Minibinder designs against a putative Xre family DNA binding protein

The target was a putative Xre family DNA binding protein from Gordonia.

Target sequence: MIDYDTREAAFRAEMTADERAESDARTKNIELQGHLAQVTYDARTRAGLTLADLAERIGEPVDFVEDIEDSGVTPTIELLDRIARACGERLTFTFTAA

Starting binder sequence: SGELEAHISQMRKLQPKIGDQLEKLLKKVENGEAVTKEDVEKVVEDFEEERKKSEDPKKMRDILPLFFYILGKFQKEAGLPGFSNQ

Modelled complex:
């Protein structure tokens, strides 16, 4: 039986300490990037905007907006605010208990 | 589902062969078909082969967390055996 945690551990064992730290930083952000991708996609589609429309409104290349929605980057708070305003919405957020 | 699609889209940008295989697995799930243990073993084997032959080992190392995150989501959403790390 394949134990995928053991397989992942074997891959990590081949890394240097610096490489594992980079890998851990990427893991930490994956779930957040997915959530922000979905938030961005939903705001854009509610506003009836294409990727090109949103890119123009926020002053970024189309490929960059696509990368946000494909969970390729973690947008800054400033960028999320520009996205929300471009879509006719407001950025709000709260912290909730874990 | 939308977040898993986004992660697979990113994988397709980073490693098209592996991303395409993961997308095929997603389409099986969307069509109500079972994703088998053999399907997942093949994807892992292909990922290992692509990593070994890659001319850019840093790139392959950098995508490893995303690859296993996606596989973990398939386990939870599709009930795949062999992914459990109870």
């Amino acid at each position: 039986m394949i134990d995928y945690d053991t397989r992942e551990a074997a891959f990590r064992a081949e890394m240097t300490a610096d490489e594992r730290a980079e890998s851990d930083a990427r893991t930490k952000n994956i779930e957040l990037q997915g959530h922000l991708a979905q938030v961005t996609y939903d705001a854009r589609t509610r506003a009836g905007l294409t990727l090109a429309d949103l890119a123009e409104r926020i002053g970024e290349p189309v490929d960059f907006v696509e990368d946000i929605e494909d969970s390729g980057v973690t947008p800054t708070i400033e960028l999320l605010d520009r996205i929300a305003r471009a879509c006719g919405e407001r950025l709000t957020f709260t912290f909730t208990a874990a | 589902s939308g977040e898993l699609e986004a992660h697979i889209s990113q994988m397709r940008k980073l490693q098209p062969k592996i991303g395409d295989q993961l997308e095929k697995l997603l389409k099986k799930v969307e069509n109500g078909e079972a994703v088998t243990k053999e399907d997942v073993e093949k994807v892992v084997e292909d990922f290992e082969e692509e990593r070994k032959k890659s001319e850019d080992p840093k790139k392959m190392r950098d995508i490893l967390p995303l690859f296993f995150y996606i596989l973990g989501k398939f386990q939870k959403e599709a009930g795949l055996p062999g992914f459990s790390n109870q």

All structures and binding outcomes described here were predicted by computation, and none was measured.

The first design, Q10N+E41W, left predicted binding about level with the starting binder, which remained the reference, meaning the best design so far. In binder helix 1, Q10 had rested against target G72, while the shorter asparagine hydrogen-bonded to the backbone of target S71. In helix 3, E41 had only grazed target I2, while tryptophan covered target M1, I2 and D3. These new contacts brought no net gain.

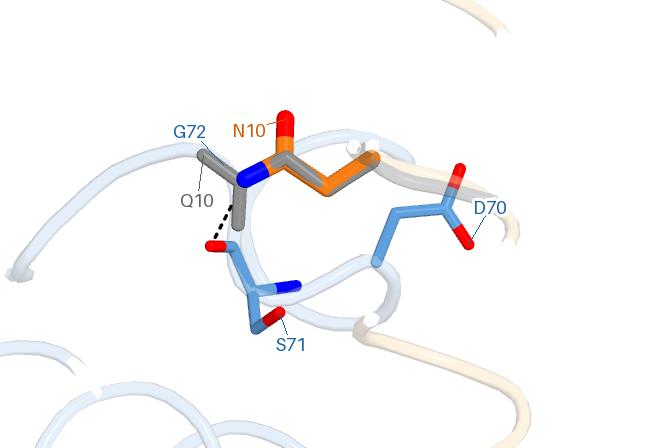
Q10N near target D70, S71 and G72, with the old side chain gray, the new one orange and target residues blue. Throughout, dashed lines are the polar contacts of just the one model drawn; only those that persist from model to model count as bonds in the text.

With E3M+P65L, computed binding went down sharply. Binder E3 had lain against target G34 and H35, and P65 in helix 4 against target S23 and T27. The variant could not be placed reliably on the target. Leucine may have fitted poorly where the compact proline sat, but this pair did not separate the two mutations.

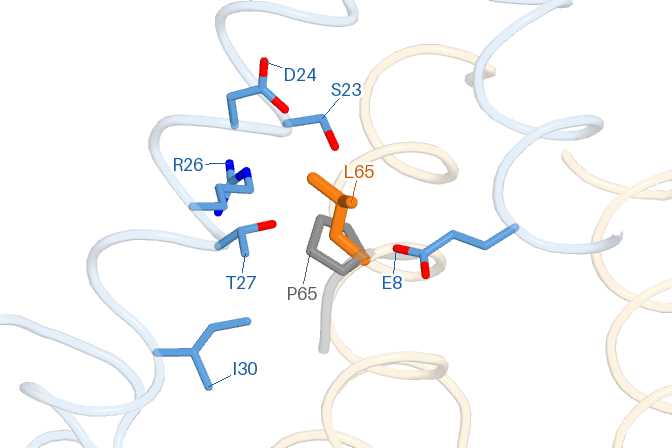
P65L laid onto the reference pose, near target S23, R26, T27 and I30.

E3F+K58R was disfavored by the calculation. It put an aromatic ring at the position facing target G34 and H35, and kept a positive charge in helix 4 where K58 had been close to the similarly charged target R26. No dependable model of the complex emerged, so the cause stayed uncertain.

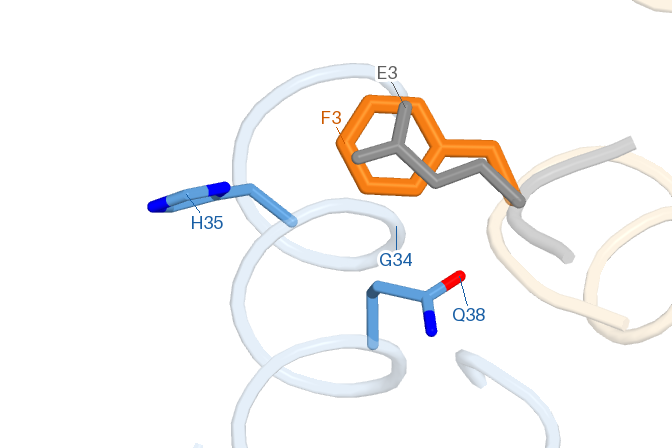
E3F beside target G34, H35 and Q38.

Predicted binding was much weaker for A6E+K58F. Binder A6 in helix 1 had sat against target D70, so a glutamate there could have brought both crowding and charge repulsion. Phenylalanine at 58 removed the positive charge near target R26, but any benefit was not apparent. The variant's pose was too uncertain to check either idea.

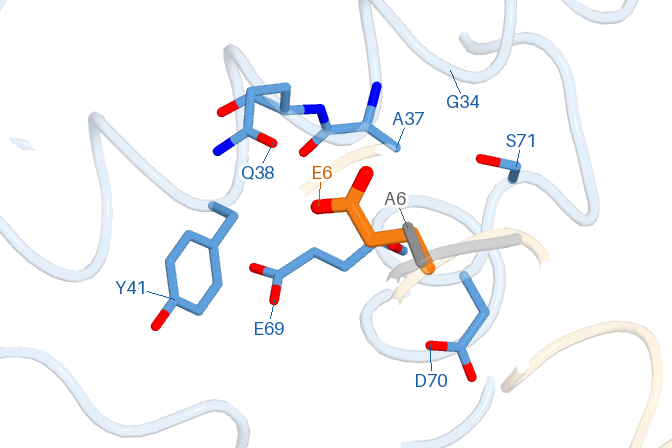
A6E among target A37, Y41, E69 and D70.

E3R+R51Y made little difference to computed binding, and the reference stood. Binder R3 lay against target G34 and Q38 and hydrogen-bonded with both. In helix 3, Y51 kept the arginine's contact with target F11 but gave up its salt bridge to target E14, while binder H7 lost hold of target I30 and S71. Gains and losses may have cancelled.

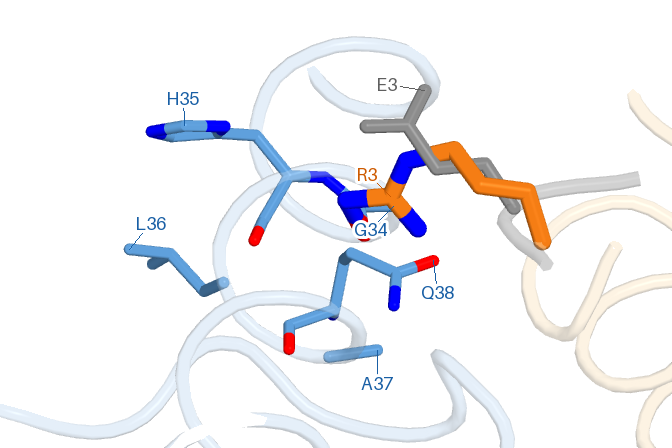
E3R beside target G34, H35 and Q38.

Q10R+E45D was predicted to boost binding and became the reference. Binder R10 kept the glutamine's contact with target G72, leaned on target D70 and formed a salt bridge with target D67. In helix 3, D45 paired with target R7, where E45 had made no lasting contact. Although binder S9 came away from target D70, both new residues met an opposite charge, which plausibly explained their joint gain.

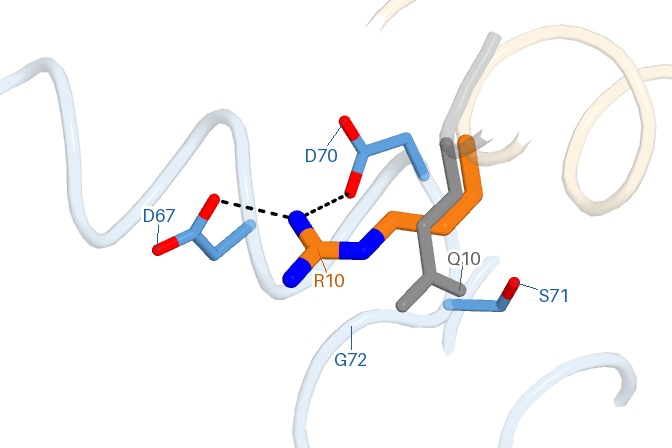
Q10R with target D67, D70, S71 and G72.

K13H+L66Y was strongly disfavored by the calculation, which found no reliable pose. In helix 1, K13 had formed a salt bridge with target D67 that a shorter, mostly neutral histidine would struggle to keep. In helix 4, L66 had met target I30, where tyrosine would add bulk and a polar hydroxyl. Either change could have been responsible.

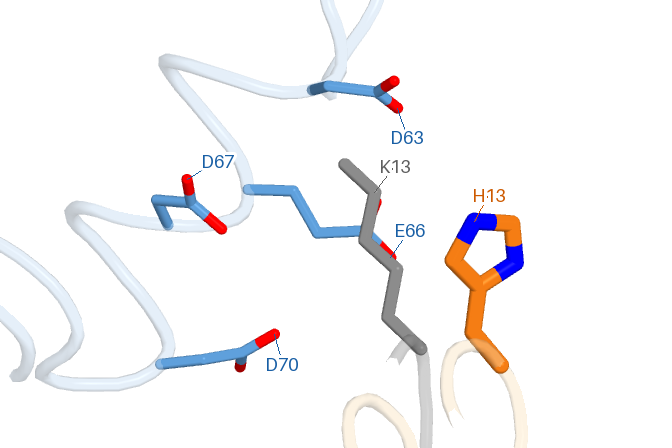
K13H near target D63, E66, D67 and D70.

Computed binding went far down with A6Q+L66F. Binder F66 still met target I30, as leucine had. Q6, however, traded alanine's close fit against target D70 for glancing contacts with target A37, Y41, E69 and D70, and binder E3 lost target G34, H35 and Q38. One or both larger side chains may have pushed the start of helix 1 out of place.

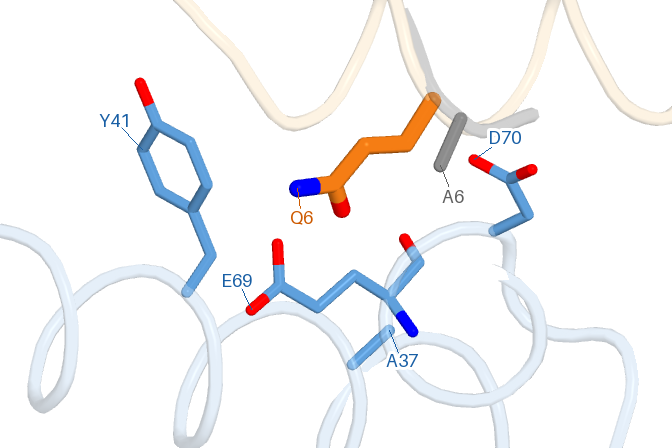
A6Q near target A37, Y41, E69 and D70, with the old binder laid onto the new pose.

L66T+L71W was predicted to diminish binding. Binder T66 hydrogen-bonded to target R26 in place of leucine's hydrophobic contact with target I30. Further along helix 4, W71 kept leucine's contact with target Y4 and also reached target R7. Binder R61 shifted its packing from target M15 and E19 to E22. The new contacts apparently did not repay the lost ones.

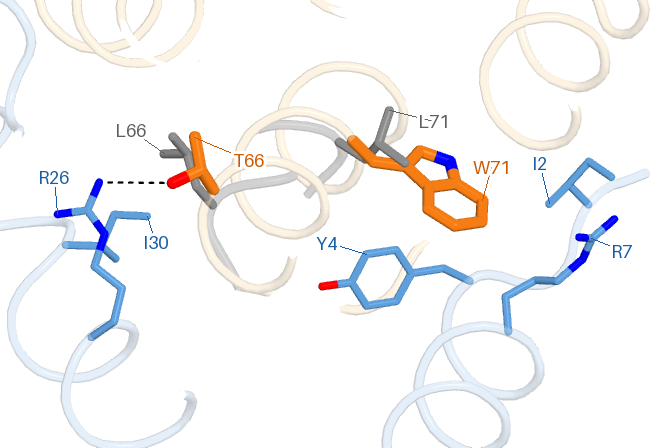
L66T+L71W with target Y4, R7, R26 and I30.

For E3M+Y69V, predicted binding was essentially unchanged, so neither mutation was kept. Binder M3 stayed against target G34 and H35 without the hydrogen bonds E3 had made to target H35 and Q38. In helix 4, V69 preserved tyrosine's contact with target I30. Methionine's acceptance here pointed toward P65L as the problem in E3M+P65L, though the backgrounds differed.

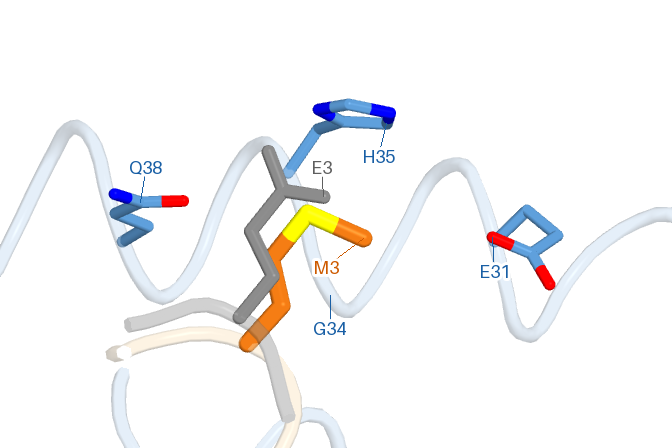
E3M beside target E31, G34, H35 and Q38.

E3Y+P65V was neither favored nor disfavored, and the reference stayed. Binder Y3 reproduced the glutamate's contacts with target G34, H35 and Q38 and added packing against the last. V65 lay against target S23 and T27, like proline, and also reached target R26. Nearby, binder D62 lost its salt bridge to target R26, perhaps offset by the easing of like-charge contacts at binder K58 and D62.

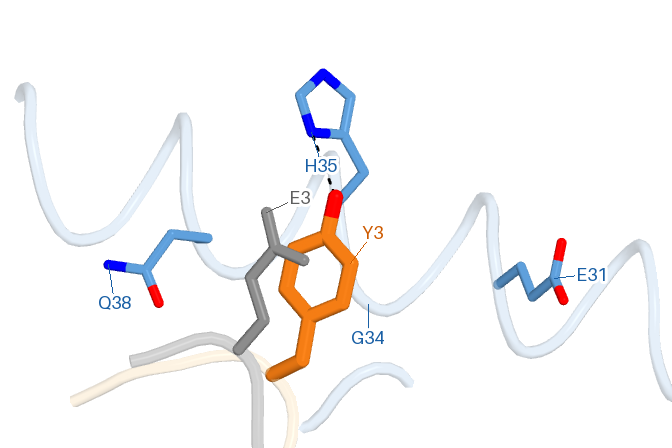
E3Y beside target E31, G34, H35 and Q38.

Computed binding went up with E41Q+P65T, which became the reference. Binder T65 hydrogen-bonded to target S23, something proline's side chain could not do, and nestled against target R26 and T27. Q41 brushed target M1, I2 and R7, where glutamate had held no stable contact. Elsewhere, binder V44 met target Y4, binder S84 hydrogen-bonded to target D5, and binder D62 exchanged its salt bridge with target R26 for a backbone hydrogen bond. Threonine offered the more direct explanation, but was not tested alone.

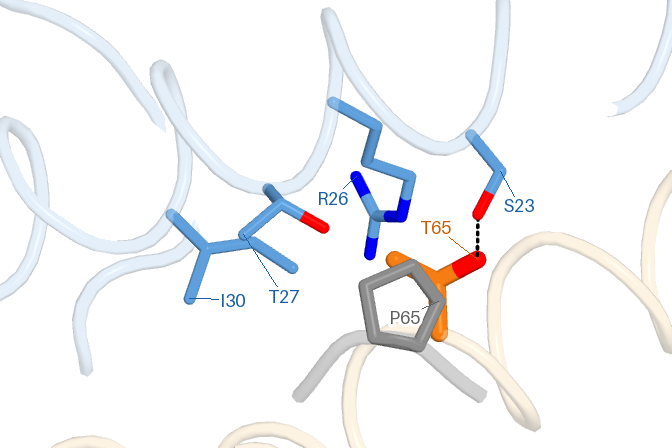
P65T with target S23, R26, T27 and I30.

E38Q+Y69D made predicted binding far weaker. Binder Y69 had spanned target T27, I30 and E31, whereas aspartate lay against I30 alone and brought a negative charge close to E31. In helix 3, Q38 lost only a faint contact with target M1, although binder V40 and V44 also left target Y4. Placing an acid on a partly hydrophobic, partly acidic patch seemed the likelier cause.

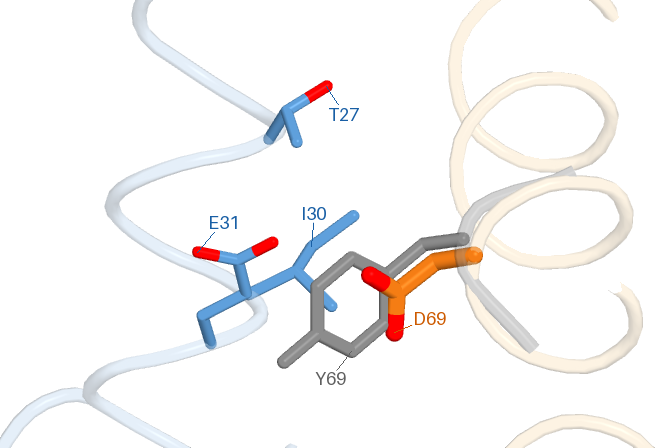
Y69D facing target T27, I30 and E31.

A6F+K13H was predicted to diminish binding greatly, and gave no trustworthy pose. A large ring replaced binder A6 against target D70, and histidine replaced a lysine that in this reference formed salt bridges with target E66, D67 and D70. Crowding and lost charge pairing were both plausible, and both agreed with the earlier designs at these positions.

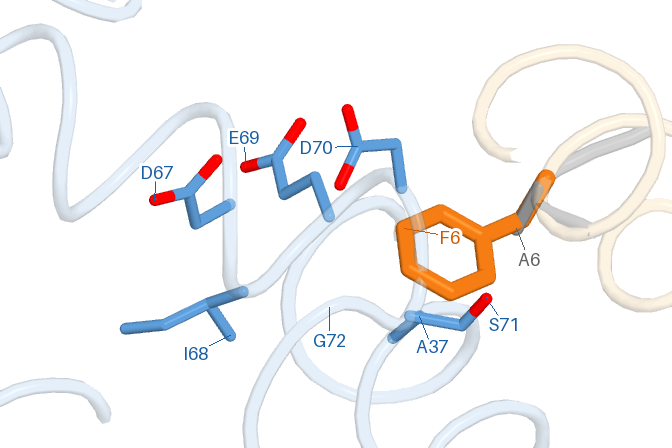
A6F laid onto the reference pose, near target A37, E69, D70 and S71.

With E48A+R61S, computed binding went down. In helix 3, A48 still touched target F11, as glutamate had. In helix 4, R61 had stretched along target M15 and formed a salt bridge with target E19, and the short, neutral serine scarcely reached either. Binder D62 also lost its backbone hydrogen bond to target R26. The missing arginine probably mattered more.

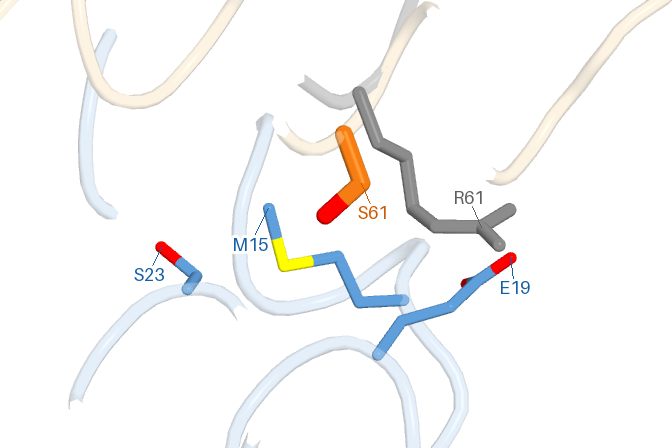
R61S near target M15, E19 and S23.

The calculation heavily disfavored E3Y+Y69L and could not settle on a pose. Binder E3 had engaged target G34, H35 and Q38, and binder Y69 had covered target T27, I30 and E31. Since E3Y had been tolerated before, suspicion fell on Y69L. Yet valine had been accepted at 69 in an earlier reference, so loss of the ring alone did not explain the result.

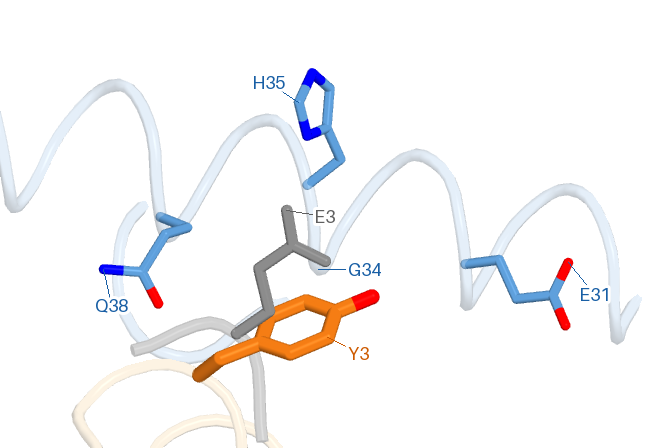
E3Y with target E31, G34, H35 and Q38.

Predicted binding was much weaker with H7L+F68L. In helix 1, H7 had rested on target I30 and hydrogen-bonded to target S71. Leucine only skimmed them, and binder E3 came off target G34 and H35. In helix 4, L68 kept phenylalanine's contacts with target E8 and F11 but exchanged target R7 for Y4. A loosened helix 1, the smaller side chain at 68, or both could have caused the drop.

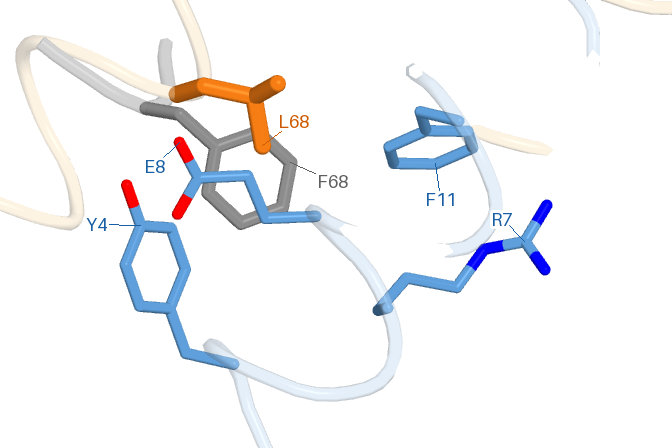
F68L among target Y4, R7, E8 and F11.

L64A+T65I left computed binding about where it was and was not carried forward. Binder A64 still reached target F11, as leucine had. I65 lacked threonine's hydrogen bond to target S23 but lay against target F11, S23 and R26. Extra hydrophobic contact may have compensated, suggesting that the hydroxyl at 65 was not essential.

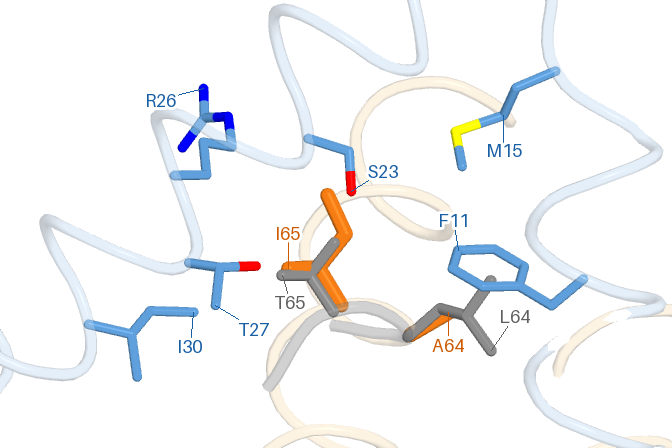
L64A+T65I with target F11, S23, R26 and T27.

Q41V+F74M was favored by the calculation and became the reference. Binder V41 only brushed target I2 and R7, much as glutamine had, and no longer reached target M1. Neither phenylalanine nor methionine at 74 in helix 4 made a lasting target contact, and binder F68 came away from target R7. The contacts did not explain the gain.

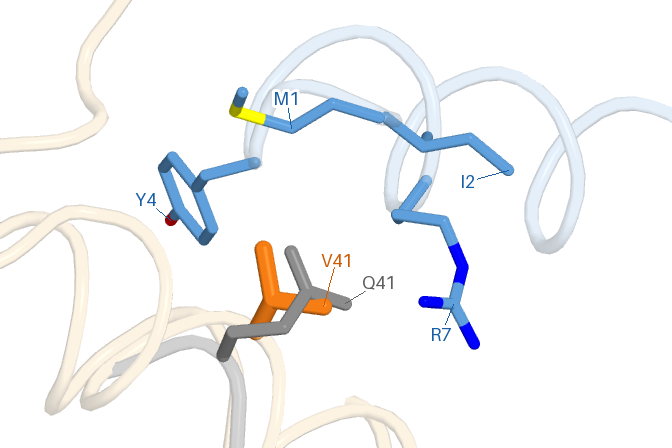
Q41V near target M1, I2, Y4 and R7.

The best design overall thus carried Q10R+E41V+E45D+P65T+F74M. Its predicted binding was far stronger than the starting binder's, and its interface was modelled with confidence.

Final binder sequence: SGELEAHISRMRKLQPKIGDQLEKLLKKVENGEAVTKEDVVKVVDDFEEERKKSEDPKKMRDILTLFFYILGKMQKEAGLPGFSNQ

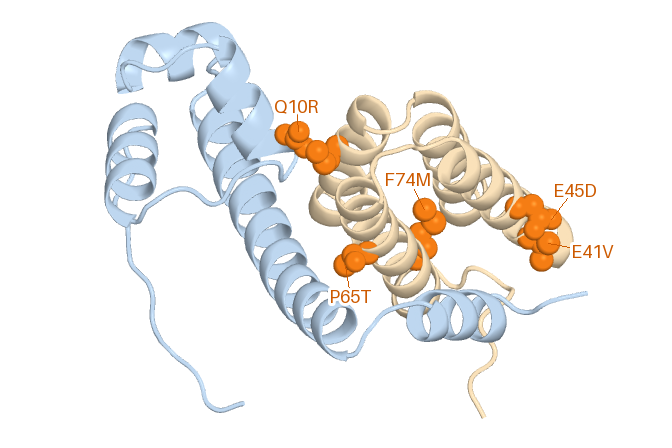
The whole final complex, with the target pale blue, the binder pale orange and side chains that differ from the start as orange spheres.

Because mutations always came in pairs, preferences at single positions remained inferences. The predictions favored a binder that matched the target's charges. In the best design, binder R10 and K13 paired with target D67 and D70, and binder R51, K58 and R61 with target E14, E22 and E19, respectively, while the acidic binder D45 met target R7. They also favored keeping hydrophobic cover, with binder L64 and F68 on target F11, binder L66 and Y69 on target I30, and binder F68, L71 and F83 on target Y4. Helix 1 did best with a small A6 against target D70 and a hydrogen-bonding H7 beside target S71.

Beta-branched side chains suited binder position 65, facing target S23 and R26, where threonine accompanied a gain and valine and isoleucine were tolerated. Binder positions 3 and 41 accepted varied chemistry. The predictions disfavored designs that enlarged binder A6, removed the charge of K13 or R61, replaced H7 and F68 together with leucine, put leucine at 65, made 66 aromatic or polar, or placed aspartate or leucine at 69.